User: How can a helical minibinder grip a surface where charges of both signs lie among aromatic rings? That is the problem posed by this site on a bacterial DUF4326 domain-containing protein.

Target: MTPVRVQLSRKAGWRMPDNTVKVDRTTRFGNPHDWRGWLDDARAHPFELPTAAHQVRWAQEQAAEAFAADARDGKLPDLSSLRGKNLACWCPRHQFCHADVLLKYANAPTECLASQPVPEHGGEG

Starting binder: SLEEILEELEREREEIVRFIRELARKLGLTERELRDQLEKFREAYLRMRRFILEAAAEGESLEEILQTLREWAAPQRARVTHEFGSLARQR

Here is the predicted structure of the unmutated complex.
């Protein structure tokens, strides 16, 4: 089975699925970017983001994008312990979140990440 | 109905893609910058589509699913506006 994102729940009777690891803010894999830091920016665009719900959703996705930038810059901790595991966080399933970034990078094929320091046709250094 | 919700998602997708292309042209963004944003939006679209299908299969009310869709589009446009505006100011 391909590892998936799991949404954490506080509902009575909810149990974390097997082969699942938490990556919320209580763990070292949490997103260090606090989405609340984008709320001032969100409120500066009331035409595009007219409700509190719109503003919160946008801010949360900005924090996730900042995490994606960290991943592209090689700033994430070692992700080998997450490979092959479902990753659980609080974010709604329809939103981009840092767990999507962790799934991508923890499960990336090694040959795709480690190959080609210089493209054969482009010759870039 | 579920089909009507998916049709609304497709209309939103088309409108947002048009918005992305028009804003990139107005701001003079590069083809790479446009392509990067279109790929990012395609991922967001596929994520929303998957959510709609999964939530419906799990028995969530179609009204709640529709409300989630209607709350989804504005943040996507705002994200594009913010990111493209940032890139344009760097020139």
């Amino acid at each position: 089975m391909t590892p998936v994102r799991v949404q954490l729940s506080r509902k009575a009777g909810w149990r974390m699925p097997d082969n699942t690891v938490k990556v919320d803010r209580t763990t070292r894999f949490g997103n260090p970017h606090d989405w609340r830091g984008w709320l001032d920016d969100a409120r500066a665009h009331p035409f595009e983001l007219p409700t509190a719900a719109h503003q919160v959703r946008w801010a949360q996705e900005q924090a996730a994008e900042a995490f994606a930038a960290d991943a592209r810059d090689g700033k994430l901790p070692d992700l080998s312990s997450l490979r092959g595991k479902n990753l659980a966080c609080w974010c709604p399933r329809h939103q981009f979140c840092h767990a999507d970034v962790l799934l991508k990078y923890a499960n990336a094929p090694t040959e795709c990440l480690a190959s080609q320091p210089v493209p054969e046709h482009g010759g870039e250094g | 109905s579920l089909e009507e919700i998916l049709e609304e998602l497709e209309r939103e997708r088309e409108e947002i893609v048009r918005f992305i292309r028009e804003l990139a042209r107005k701001l003079g963004l590069t083809e790479r910058e446009l392509r990067d944003q279109l790929e990012k939006f395609r991922e967001a679209y596929l994520r929303m589509r998957r959510f709609i299908l999964e939530a419906a299969a799990e028995g969530e009310s179609l009204e709640e699913i529709l409300q989630t869709l209607r709350e989804w589009a504005a943040p996507q446009r705002a994200r594009v506006t913010h990111e493209f505006g940032s890139l344009a100011r760097q020139r």

Model: It has to pair charges while covering rings. Initially, binder helix 2 meets the target loop from Arg93 to Phe96, and helix 3 meets the target helix carrying His54, Trp58 and Glu61. Every structure here is predicted, and every verdict on binding is inferred from those models rather than measured.

User: Taking that as the parent sequence, what does R47E do? Binder Arg47, in helix 2, touches target His94, Gln95 and Phe96 and pairs with Asp100, though it lies near Arg5.

Model: Predicted affinity decreases sharply, and no reliable binding mode emerges. Glutamate probably turns the attraction to target Asp100 into repulsion.

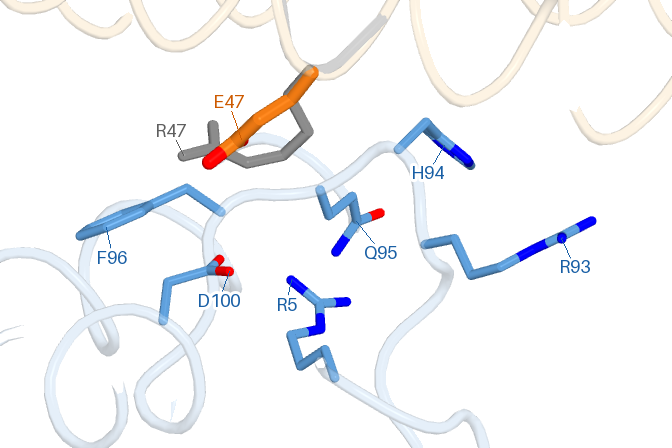
R47E is shown with the old side chain gray, the new one orange, and target residues, including Arg5, His94 and Asp100, blue. These views use one predicted model apiece and draw its polar contacts as dashes; only those that persist from model to model count as bonds in the text.

User: And K40M+R47E? Binder Lys40, also in helix 2, forms a salt bridge with target Glu65.

Model: The pair is predicted to be strongly deleterious, leaving the binder's placement uncertain. R47E does that alone, so methionine's effect is unknown.

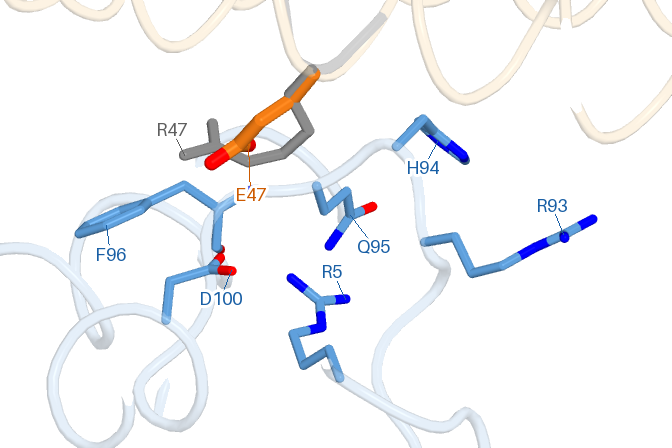
R47E appears among target Arg5, Phe96 and Asp100.

User: What about F51M+R70L+Q76D+R79E? Binder Phe51 rests on target Arg93 and His94. In helix 3, Arg70 has no lasting partner, Gln76 hydrogen-bonds to target Glu61, and Arg79 grazes target Trp58, Glu61 and Gln62.

Model: Predicted affinity decreases greatly, without a convincing complex. Two new carboxylates near target Glu61 could be repelled, but no single change can be blamed.

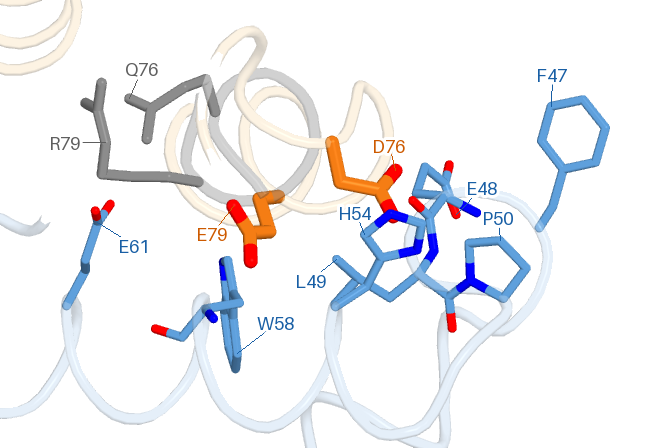
R79E and Q76D are drawn with target His54, Trp58 and Glu61.

User: Suppose that lightly engaged arginine changes alone, as R79F?

Model: Predicted affinity increases greatly, and this becomes the parent sequence. Binder Phe79 lies against target Leu49, His54, Arg57 and Trp58, suggesting that covering this patch pays. Binder His82 gains hydrogen bonds to target Asp41 and Glu48, and binder Trp72 reaches target His94, although the binder's Lys40 salt bridge is among the contacts lost.

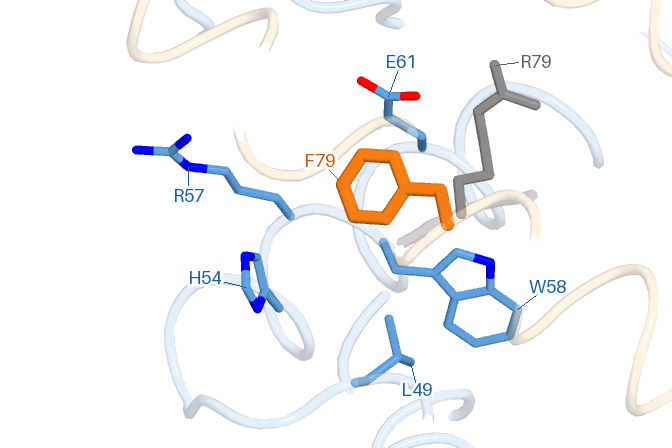
R79F is shown with target Leu49, His54, Arg57 and Trp58.

User: How does E71R+P75R fare? In helix 3, Glu71 brushes target Arg57 and Pro75 sits on target His54.

Model: It is predicted to be highly deleterious. The binder docks differently, with its Arg75 on target Ala44 and its Arg71 unpartnered. Added positive charge near target Arg57 may disfavor the earlier arrangement.

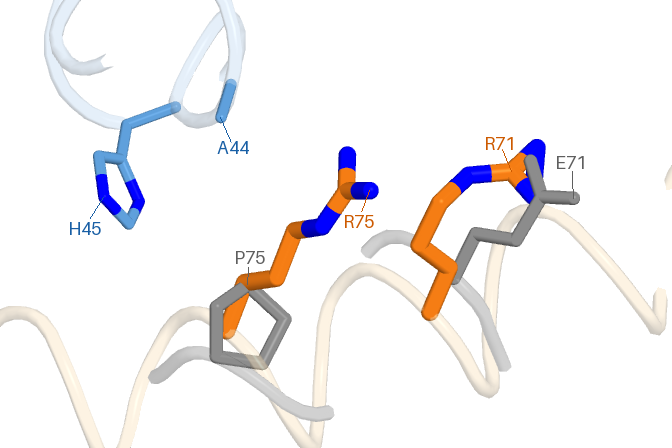
P75R and E71R appear with target Ala44 and His45.

User: And F79L+E83D? Binder Phe79 covers the patch around target Trp58, while binder Glu83 hydrogen-bonds to that tryptophan and target Gln62.

Model: This variant is predicted to be beneficial, and both changes carry forward. Binder Leu79 touches target Arg57 and Trp58, binder Asp83 keeps the bond to the tryptophan, and binder Lys40 regains target Glu65. Smaller side chains may let the helices settle, though neither change is tested alone.

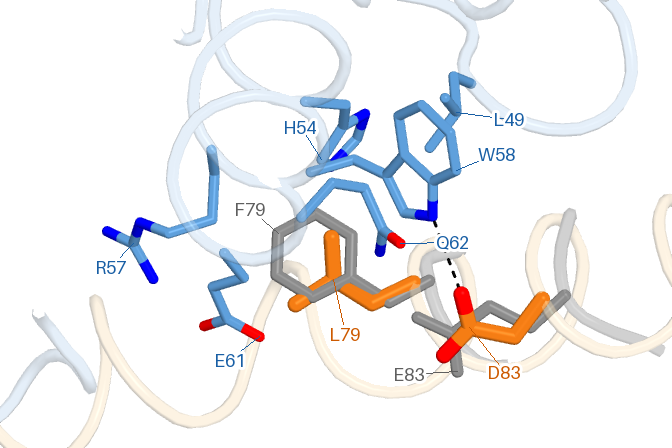
F79L and E83D are shown with target Arg57, Trp58 and Gln62.

User: Binder Pro75 now only skims target His54 and Arg57. What does P75Y do?

Model: It is predicted to be neutral, so the parent sequence stays. Tyrosine contacts target His54, Arg57, Trp58 and Glu61, hydrogen-bonding to Glu61 and the Trp58 backbone. However, binder Leu79 and Trp72 lose their packing, which may cancel the gain.

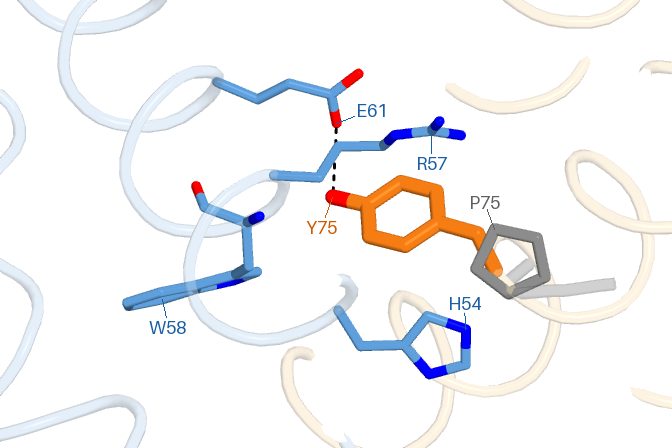
P75Y is drawn with target His54, Arg57, Trp58 and Glu61.

User: What of F51T+W72L? Both binder rings touch target His94, and Phe51 also meets target Arg93.

Model: Predicted affinity decreases steeply, and the binder cannot be placed reliably. The smaller side chains probably leave that target loop poorly covered.

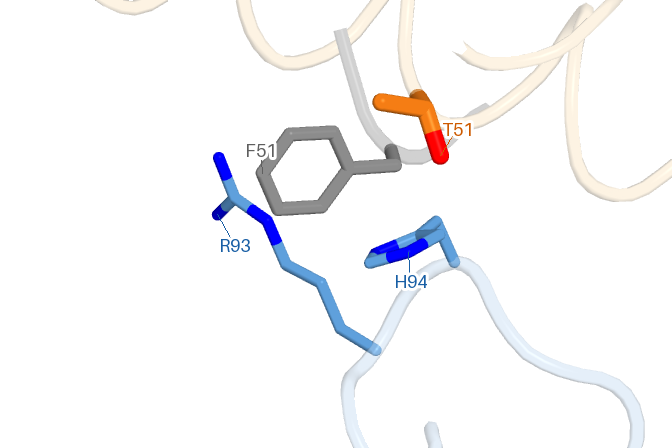
F51T appears beside target Arg93 and His94.

User: Binder Ala78, in helix 3, rests against target His54. How about A78L?

Model: That is predicted to be strongly deleterious. Leucine reaches target His45, Glu48, Leu49 and Trp58, but the binder shifts, and its Arg47, Leu79 and Thr81 lose contacts. The original fit may leave room only for a small residue.

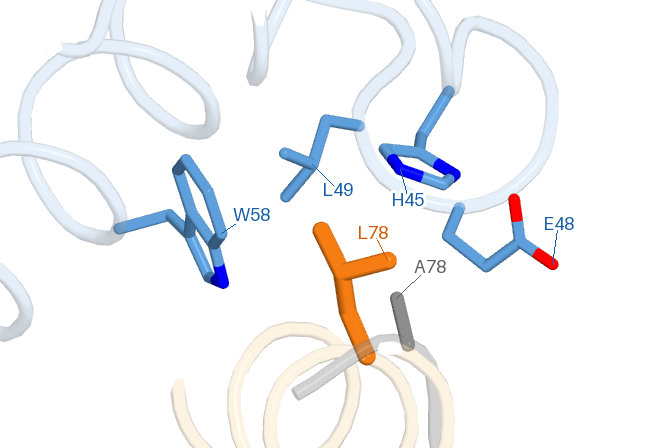
A78L is shown with target His45, Glu48, Leu49 and Trp58.

User: And E39N+E43I+M48Q+P75K? In helix 2, Glu39, Glu43 and Met48 touch target Pro119, Gly123 and His94, respectively, while binder Pro75 skims target His54 and Arg57.

Model: A large decrease in predicted affinity follows, with no dependable docking. Polar glutamine against target His94 or lysine near target Arg57 could contribute, but the effects cannot be separated.

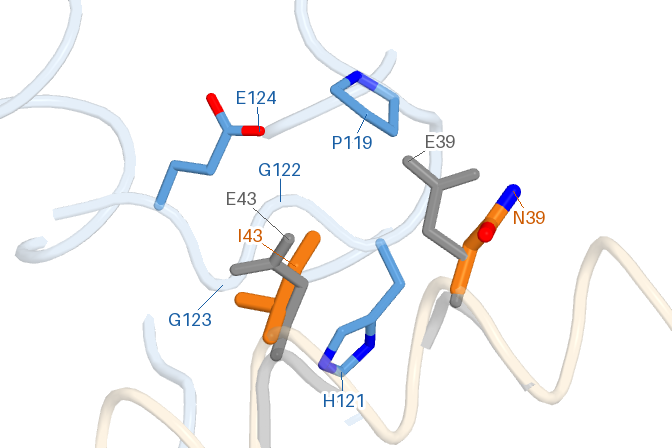
E43I and E39N appear with target Pro119 and Gly123.

User: What about E39R+F51Y+A78T+R89N? The first three positions touch target Pro119, the Arg93 loop and His54, respectively. Binder Arg89, in helix 3, hydrogen-bonds to target His45 and pairs with Glu48.

Model: The set is predicted to be very deleterious and gives no trustworthy complex. Losing the salt bridge and crowding binder position 78 are plausible causes.

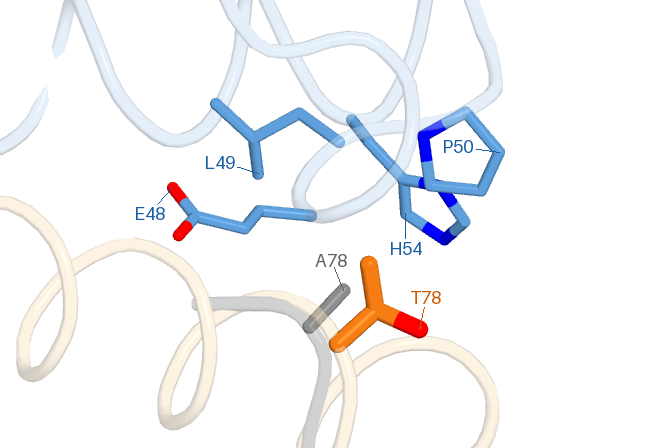
A78T is drawn with target Glu48, Leu49 and His54.

User: What if F51Y+P75Y replaces the binder's ring on target Arg93 and His94 and its proline near target His54?

Model: Predicted affinity is essentially unchanged, and neither change is kept. Binder Tyr51 preserves the loop packing and Tyr75 repeats its earlier contacts, while the Lys40 salt bridge is lost. Another aromatic ring thus seems tolerated at position 51.

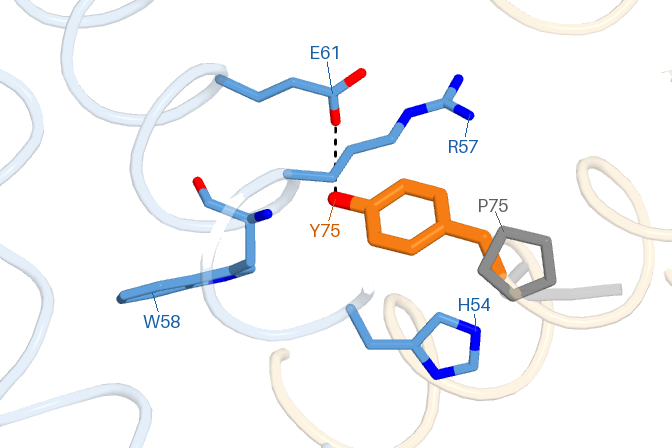
P75Y appears among target His54, Arg57, Trp58 and Glu61.

User: How does E58Q+H82D do? Binder Glu58, in helix 2, pairs with target Arg93. Binder His82 nestles against target His45, Leu49 and Trp58 and hydrogen-bonds to Glu48.

Model: Predicted affinity decreases markedly, with no well-defined binding mode. Aspartate is probably repelled by target Asp41 and Glu48, and glutamine cannot keep a salt bridge.

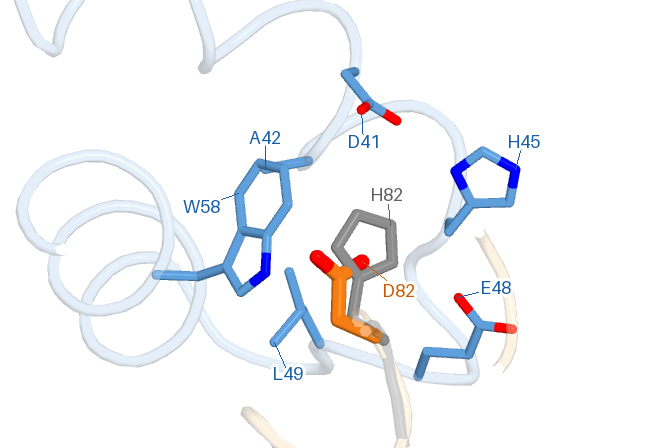
H82D is shown with target Asp41, His45, Glu48 and Trp58.

User: And D83E+R89L? Binder Asp83 bonds to target Trp58, and binder Arg89 holds target His45 and Glu48.

Model: This variant is predicted to be strongly deleterious. The binder shifts, and neither new residue keeps a stable contact. Since earlier parent sequences accommodate Glu83, losing the arginine is the likelier cause.

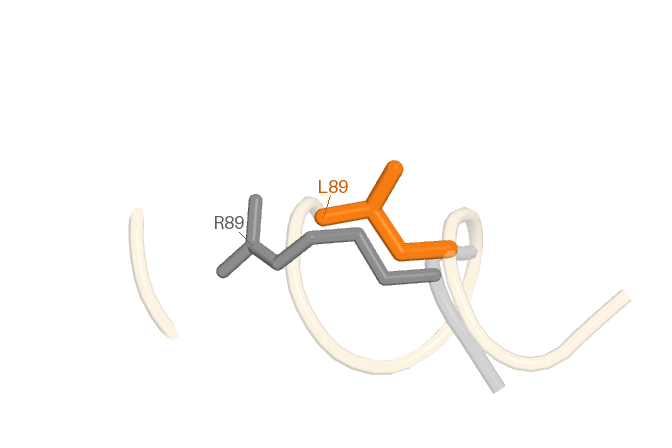
R89L is shown with no target residue near enough to draw.

User: What does T68V+P75Y+L79R+D83E do? Along helix 3, Thr68 touches target His94, Pro75 skims target His54 and Arg57, Leu79 rests on target Arg57 and Trp58, and Asp83 bonds to that tryptophan.

Model: Predicted affinity increases, making this the parent sequence. Binder Val68 keeps the contact with target His94, and binder Tyr75 again spans target His54 to Glu61. Binder Arg79 lies against target Trp58, to which binder Glu83 hydrogen-bonds. Tyrosine alone is neutral, so the gain may reflect its new neighbors or the less polar valine.

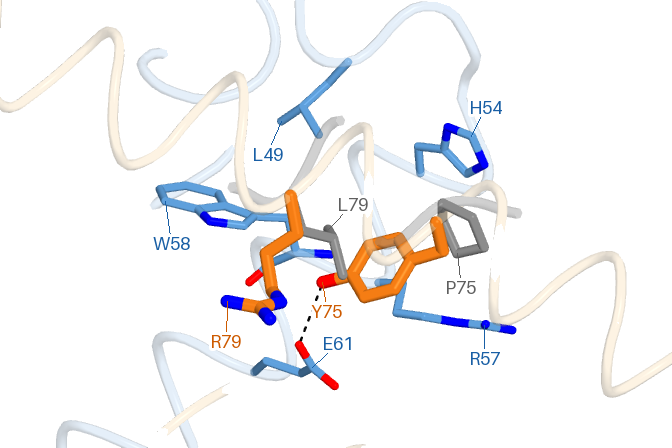
P75Y and L79R appear with target His54, Arg57, Trp58 and Glu61.

User: And L46H+W72M? Binder Leu46, in helix 2, has no lasting target contact, and binder Trp72 now only grazes target His94.

Model: The pair is predicted to be neutral and is not kept. Neither new residue engages the target steadily, which may explain the tolerance, although binder Arg79 and His82 lose some contacts.

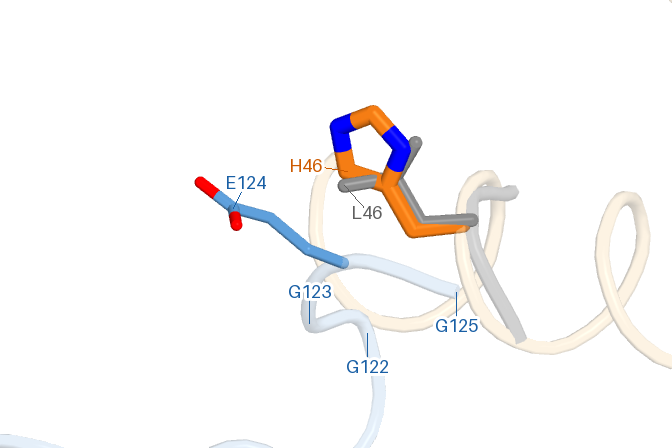
L46H is drawn with target Gly122, Gly123, Glu124 and Gly125.

User: Which design comes out best, and what does this target want?

Model: The best is the variant made by T68V+P75Y+L79R+D83E: SLEEILEELEREREEIVRFIRELARKLGLTERELRDQLEKFREAYLRMRRFILEAAAEGESLEEILQVLREWAAYQRARVTHEFGSLARQR

Its modelled interface is confident, and its predicted affinity is far above the starting binder's. Because positions 79 and 83 revert, the net difference is just T68V+P75Y.

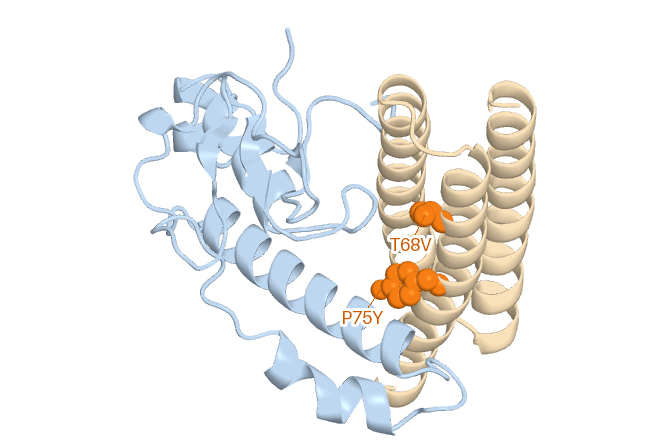
The whole complex shows the target in pale blue and the binder in pale orange, with T68V and P75Y as orange spheres.

The predictions favor a binder that holds two patches. At the target loop, they favor binder Arg47 paired with target Asp100, an aromatic ring at binder position 51, and nonpolar binder Met48 and Val68 against target His94. The binder's Glu54, Glu58 and Glu60 surround target Arg93, though their individual worth is untested.

Around target His54 and Trp58, they favor cover from helix 3, through either a hydrophobic residue at 79 or Tyr75 in the company of Val68, Arg79 and Glu83. They also favor keeping the binder's small Ala78, hydrogen-bonding His82 and positive Arg89, the latter two facing target Glu48.

The clearest things to avoid are glutamate at binder position 47 and a bulky leucine at 78. On the less direct evidence of combined changes, the predictions also disfavor acids at binder positions 76, 79 and 82, positive charge at 75, and loss of the ring at 51 or the arginine at 89.